# A helical minibinder against a Pirellulaceae response regulator receiver protein

The starting design is a 73-residue minibinder that lays two helices against a response regulator receiver protein from Pirellulaceae. The structures are computed, and every effect on binding comes from calculation rather than experiment.

Target: MGFGLMGQSFAVLSPVPLTTANPDKTKTPRLMVVDCDVNFVESQRRVFRPYDVDFLAAFNSKQASWRIATEKPDLIISDTQTLYGDGQNLVQWLQDNAALRRIPVIVASNESDGNETRCQHTQLTADDFVAKPVATDQMRQVVGRYIPLKLKERS

Starting design: MSIFEKFGKEAYELAKAYGESYSKIYKAFIKALKSGNKERAEDILELIEDEFKDFEKQMLKLIEEAREALENE

Computed backbone of the complex, before any changes:
């Protein structure tokens, strides 16, 4: 199914994790943050500003769905409160689309959200989890498991 | 669904979703300005700029899809 991603080279999308063990050094990775909290999104943009990363944001599920389909991020950080379609969490929603199901998801949530059961279920189905508030170094470490974090050259 | 119904529905949903997100971002920008936090205010302006670029991209894609559908009628 490496050919299902429009606007990208088919060779890059072959699942060889063909390329997962050996990321393309010339490609700037795309990191997307989905969260209704503008302060969190802004803070994460600042966390990754020193790195050569294309930062994408979405503040609601409809934006997220359109932007994910268009940009096909390499990694998504998402809250647990954003729901898609028939009440699906992000991971469930991605699974329904072969072109998108391979995108790794880190869940970022706080313990005080209003639906503890839903939060726990989302955490169990995601690739990784961080608890808010999250330290800068912690977020960089977790994200670095999925995409290369190269410092920008001085300009 | 007719081409008019599809385009109209999708255009409305796109504008609604981006209007809602813009409202949130704008409120955060004003709060940063009132608190005197110029650095945060500048960071939020970057989010506003990105929001408009993304909206343009999604709307143009929708318009192109509508043009293709008209050609197939």
């Amino acid at each position: 199914m490496g050919f299902g991603l429009m606007g990208q080279s088919f060779a890059v999308l072959s699942p060889v994790p063909l390329t997962t063990a050996n990321p393309d050094k010339t490609k700037t990775p795309r990191l997307m943050v989905v969260d209704c909290d503008v302060n969190f999104v802004e803070s994460q943009r600042r966390v990754f500003r020193p790195y050569d990363v294309d930062f994408l944001a979405a503040f609601n599920s409809k934006q997220a769905s359109w932007r994910i389909a268009t940009e096909k991020p390499d990694l998504i950080i998402s809250d647990t409160q954003t729901l898609y379609g028939d009440g699906q969490n992000l991971v469930q929603w991605l699974q329904d689309n072969a072109a998108l199901r391979r995108i790794p998801v880190i869940v970022a949530s706080n313990e005080s959200d209003g639906n503890e059961t839903r939060c726990q279920h989302t955490q169990l189905t995601a690739d990784d989890f961080v608890a808010k508030p999250v330290a800068t170094d912690q977020m960089r470490q977790v994200v670095g498991r999925y995409i290369p974090l190269k410092l920008k050259e001085r300009s | 669904m007719s081409i008019f119904e599809k385009f109209g529905k999708e255009a409305y949903e796109l504008a609604k979703a981006y209007g809602e997100s813009y409202s949130k971002i704008y409120k955060a920008f004003i709060k940063a300005l009132k608190s005197g936090n110029k650095e945060r205010a500048e960071d939020i302006l970057e989010l506003i700029e990105d929001e408009f670029k993304d909206f343009e991209k999604q709307m143009l894609k929708l318009i192109e899809e509508a043009r293709e559908a008209l050609e197939n009628e």

Binder helix 1 runs past target Trp66, Gln63, Phe59 and Val38. Helix 2 covers target Val41 and Glu42, and presents acidic side chains to target Arg45, Arg49 and Arg67. Each design is compared with the parent sequence, the best so far, which stays in place unless a design improves on it.

## Along both binder helices

D43P and D54V replace binder Asp43, which forms salt bridges with target Arg46 and Arg49, and Asp54, which pairs with target Arg67. The result is a large predicted loss, with no reliable binding pose. Proline probably disrupts the helix, and neither new side chain can balance an arginine's charge.

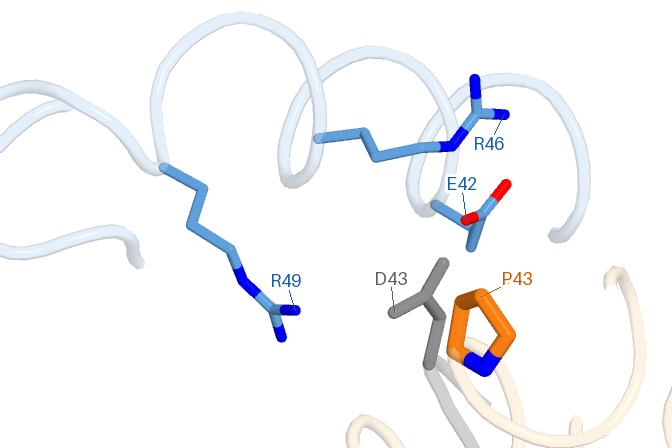
D43P near target Glu42, Arg46 and Arg49, with the old side chain gray, the new one orange and target residues blue. Only one of the repeated predictions is pictured each time, with dashes for its possible hydrogen bonds; the text counts only contacts that most of the models share.

S21K and K24N change helix 1, where Ser21 rests on target Phe59 and hydrogen-bonds to Gln63, while Lys24 only grazes the target. This design is far less likely to bind, by the model. It finds no convincing placement, perhaps because lysine is too long for the serine's space.

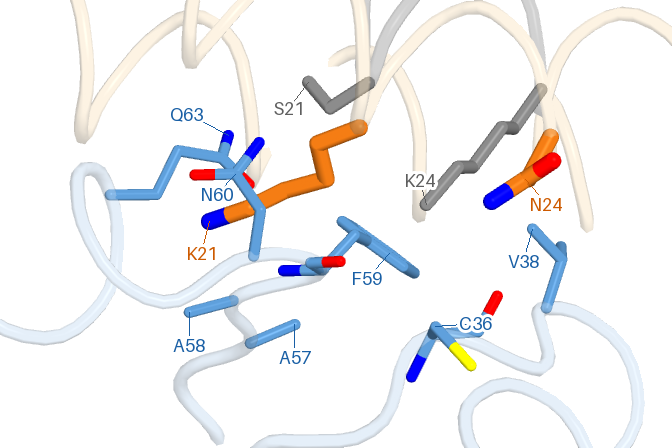
S21K and K24N laid onto the parent's pose, near target Val38, Phe59 and Gln63.

L47E and D54Y alter binder Leu47, which lies against target Val41 and Glu42, and Asp54, the partner of target Arg67. Predicted affinity decreases sharply. The pose becomes uncertain; placing a carboxylate between a valine and another acid is a plausible cause, as is losing the salt bridge.

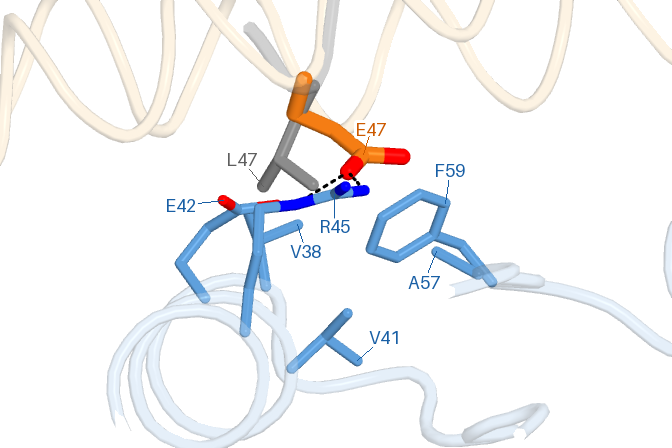
L47E among target Val38, Val41, Glu42 and Phe59.

Next, L47E comes with E46D, which shortens the binder acid that bridges target Arg45 and Arg49. Predicted binding is greatly reduced, again without a dependable pose. The shared Glu47 is the natural suspect, although it is never tested alone.

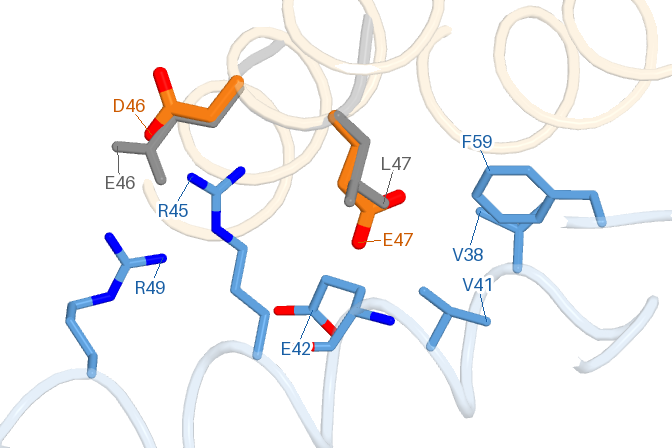
L47E and E46D laid onto the parent's pose, near target Val41, Glu42, Arg45 and Arg49.

E13R and Y18Q replace binder Glu13, paired with target Lys62, and Tyr18, which leans on target Gln63 and Trp66. They are predicted to weaken binding severely. The model cannot place this binder with confidence, possibly because arginine repels the lysine while the tryptophan loses an aromatic neighbor.

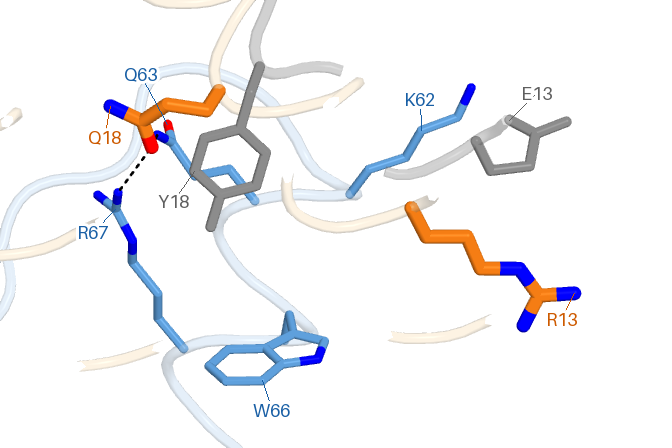
Y18Q and E13R near target Lys62, Gln63 and Trp66.

E13D and D54E keep the charges facing target Lys62 and Arg67 but change their reach. Predicted affinity decreases. Binder Asp13 hardly reaches the lysine, while Glu54 keeps its salt bridge. Binder Ala17 and Tyr18 also come away from target Trp66, suggesting that side-chain length affects how the helices sit.

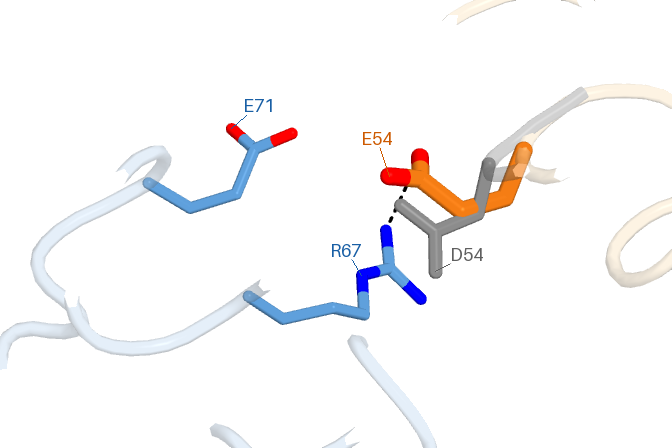
D54E beside target Arg67 and Glu71.

## The polar contacts around target Glu42 and Gln63

R40K and E51Q change binder Arg40, which sits near the like-charged target Arg46, and Glu51, which hydrogen-bonds to target Gln63. Predicted binding is improved, and this becomes the parent sequence. Lys40 hydrogen-bonds to target Asn39, while Gln51 keeps the bond to Gln63 and packs against target Phe59. Less repulsion may help, as may a neutral amide beside the ring.

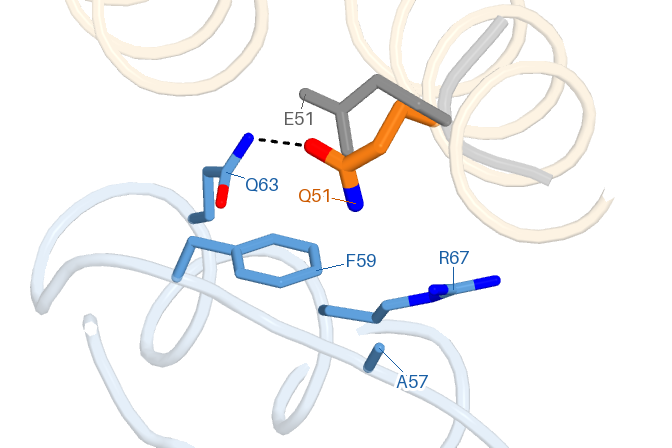
E51Q near target Phe59, Gln63 and Arg67.

A17N and D43N follow. Binder Ala17 touches target Trp66 and bonds to Asn60 through its backbone; Asp43 pairs with target Arg46 and Arg49 but crowds the acidic Glu42. The pair brings a predicted gain and is carried forward. Asn17 hydrogen-bonds to target Asn60 and Gln63 while staying on Trp66, and Asn43 bonds to target Glu42 and Arg49. An amide both donates and accepts hydrogen bonds, which probably suits a patch of mixed charge.

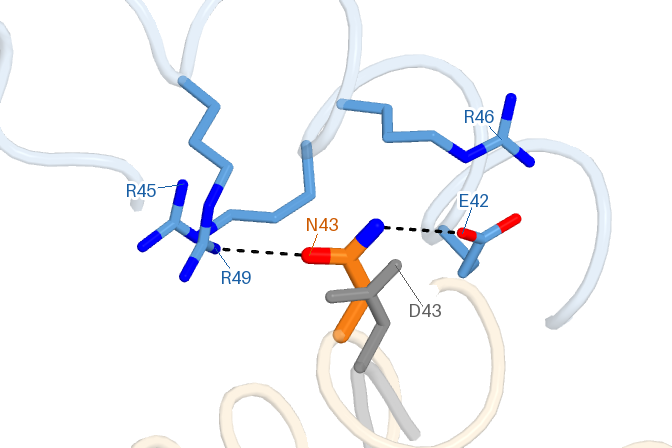
D43N among target Glu42, Arg45, Arg46 and Arg49.

## Target Trp66 and its neighbors

L14M and K61F replace binder Leu14, on target Trp66, and Lys61, on target Thr70. By the model, this design is less likely to bind. Met14 still meets the tryptophan, but Phe61 finds no lasting partner. Binder Asn17 loses target Gln63 and Trp66, which may outweigh new hydrogen bonds to the target backbone elsewhere.

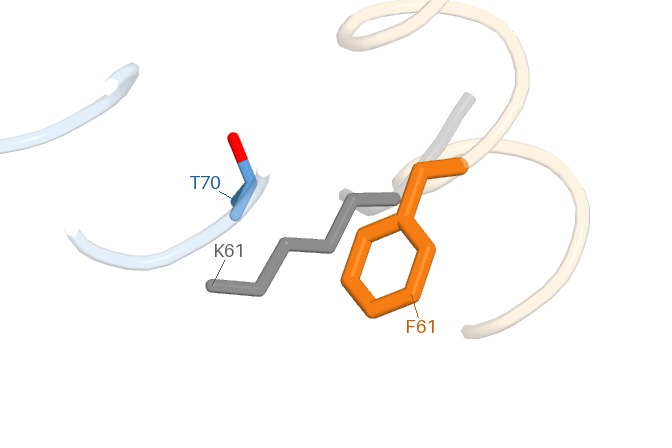
K61F near target Thr70.

I25F enlarges the binder residue on target Phe59, while D54E lengthens the acid at target Arg67. Together they give a large predicted loss. Phe25 adds contact with target Val38 and Glu54 reaches Trp66, but binder Leu14, Asn17 and Tyr18 all lose their packing on that tryptophan. Both Glu54 designs show such a retreat, so the longer acid may displace helix 1.

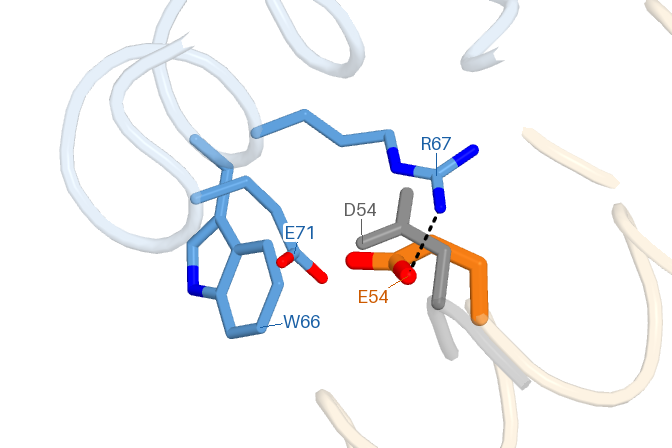
D54E near target Trp66, Arg67 and Glu71.

## Binder Tyr18 and the target's arginines

Y18F removes the hydroxyl from the binder ring lying on target Gln63 and Trp66, and E46L removes the acid bridging target Arg45 and Arg49. Predicted binding is essentially unchanged, so the parent sequence stays. Phe18 has no steady contact, but Leu46 packs along Arg45 and the binder's own Glu42 picks up target Arg49, which may compensate.

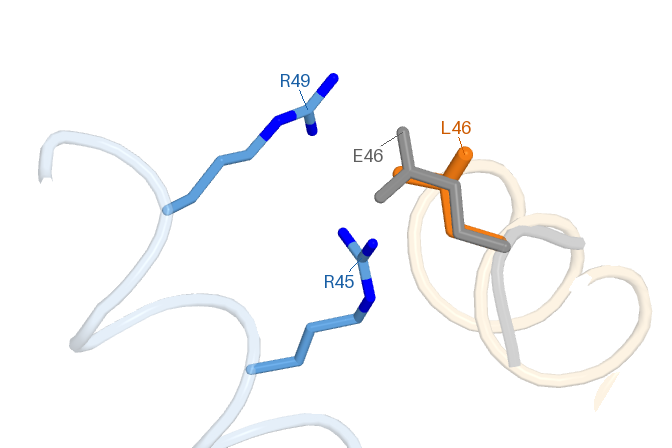
E46L beside target Arg45 and Arg49.

Y18F with E46Q gives up the same tyrosine and acid. This time predicted affinity decreases. Gln46 packs against and hydrogen-bonds to target Arg45, but no replacement salt bridge to Arg49 appears. Since only position 46 differs from the previous design, leucine is favored over glutamine in this background.

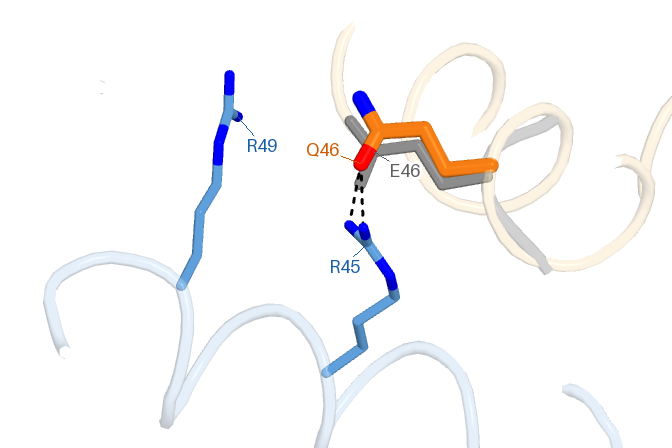
E46Q beside target Arg45 and Arg49.

K40D and D50Q change binder Lys40, which touches target Asn39 and Glu42, and Asp50, which bonds to the target Ala57 backbone and pairs with Arg67. Predicted binding is much reduced. Asp40 gains target Arg46 but sits close to the acidic Glu42. Gln50 adds contacts with target Phe55 and Leu56, yet keeps only a hydrogen bond to Arg67. The extra contacts apparently cannot repay the poorer charge matching.

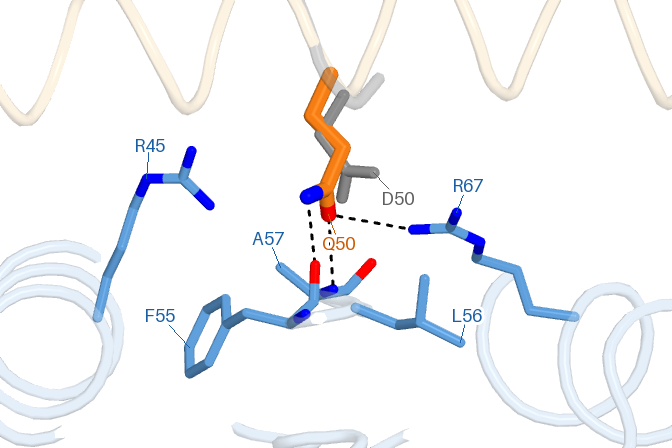
D50Q near target Phe55, Leu56, Ala57 and Arg67.

Y18Q and I25V shrink binder Tyr18, on target Gln63 and Trp66, and Ile25, on target Phe59. They are predicted to weaken binding. Val25 touches both Val38 and Phe59 of the target, but Gln18 makes no stable contact, and binder Asn17 and Ser21 lose their bonds to target Gln63. Those bonds also vanish with Phe18, so tyrosine may help to position them.

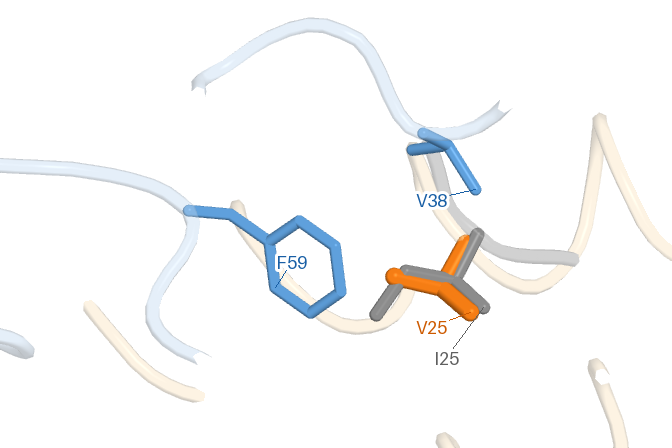
I25V near target Val38 and Phe59.

Y18N comes with Q58N, shortening a binder glutamine that lies on target Trp66 and hydrogen-bonds to Thr70. The predicted loss is large. Neither asparagine holds a contact, and binder Asn17 loses target Gln63 and Trp66. Both replacements seem too short to enclose the tryptophan.

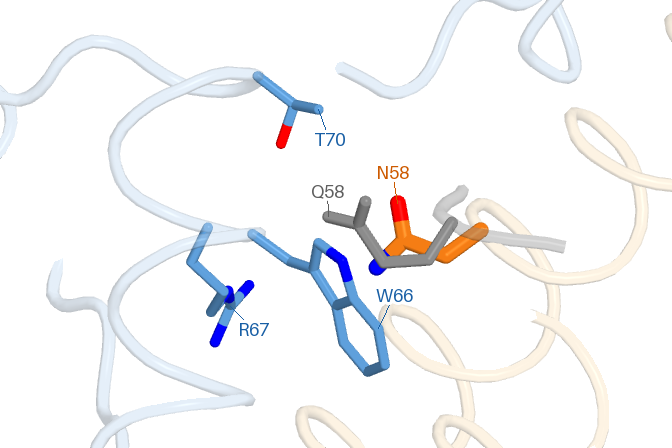
Q58N near target Trp66, Arg67 and Thr70.

## The middle of binder helix 2

N43L and D54N replace the binder amide bonded to target Glu42 and Arg49 and the acid paired with target Arg67. The design is less likely to bind, by the model. Leu43 packs broadly on target Glu42, Arg45, Arg46 and Arg49 but cannot hydrogen-bond, and Asn54 trades its salt bridge for a hydrogen bond. Either weakened polar contact could contribute, as could binder Tyr18 leaving target Gln63 and Trp66.

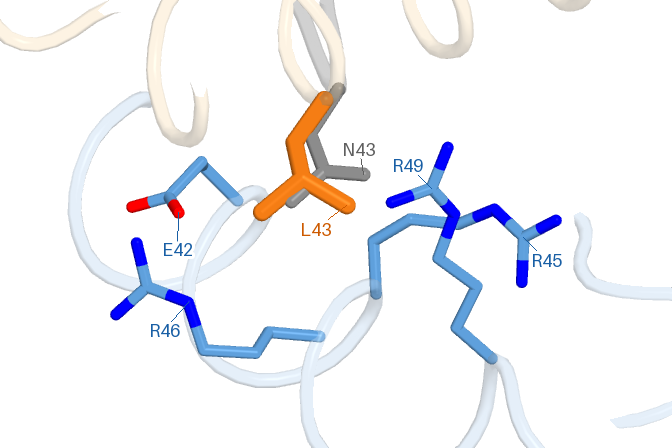
N43L among target Glu42, Arg45, Arg46 and Arg49.

N17S and L47Y change binder Asn17, at target Asn60, Gln63 and Trp66, and Leu47, at target Val41 and Glu42. Predicted affinity drops steeply. Ser17 keeps the same partners, while Tyr47 contacts target Val38, Val41 and Ala57, and binder Gln51 loses target Phe59. The ring may crowd this spot, though the contacts do not fully explain so large a drop.

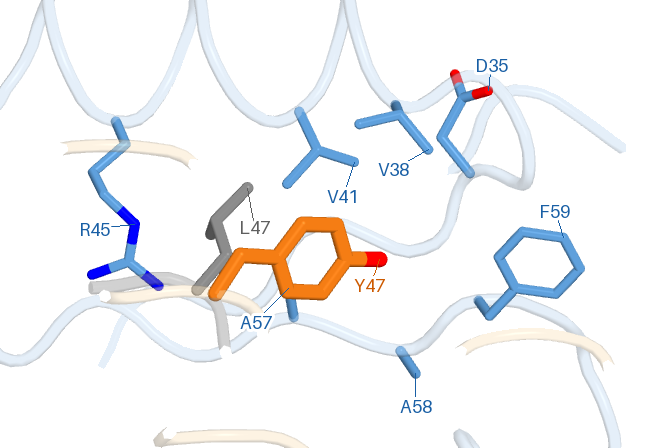
L47Y among target Val38, Val41, Ala57 and Phe59.

## What this target wants

The best design carries A17N, R40K, D43N and E51Q. It is far more likely to bind than the starting design, by the model, and its predicted interface is confident.

Final design: MSIFEKFGKEAYELAKNYGESYSKIYKAFIKALKSGNKEKAENILELIEDQFKDFEKQMLKLIEEAREALENE

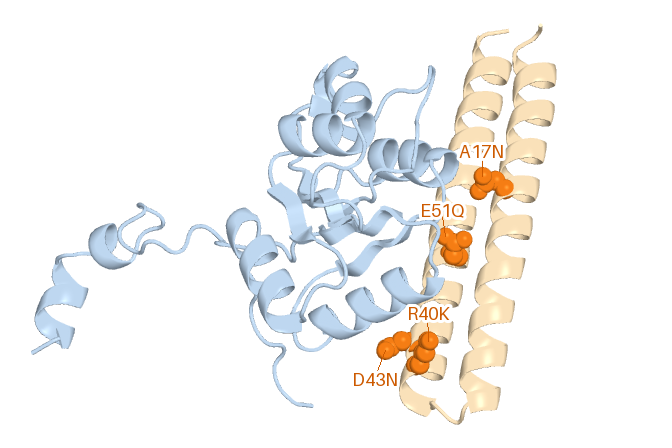
The final complex, with the target pale blue, the binder pale orange and side chains that differ from the start as orange spheres.

The predictions favor enclosing target Trp66 with binder Leu14, Asn17, Tyr18 and Gln58, and covering target Val41 and Phe59 with medium-sized aliphatic residues at binder positions 47 and 25. They favor neutral amides at binder positions 17, 43 and 51 and a small Ser21, bonding to target Asn60, Gln63, Glu42 and Arg49. Binder Lys40 suits the edge near target Asn39, and Asp50 and Asp54 suit target Arg67. Position 46 is more forgiving, accepting leucine alongside Phe18.

The predictions disfavor designs with proline in helix 2, an acid or bulky ring at 47, smaller polar residues at 18 and 58, or any tested replacement of Asp54. Because the substitutions come in pairs, most of these single-position preferences remain inferences.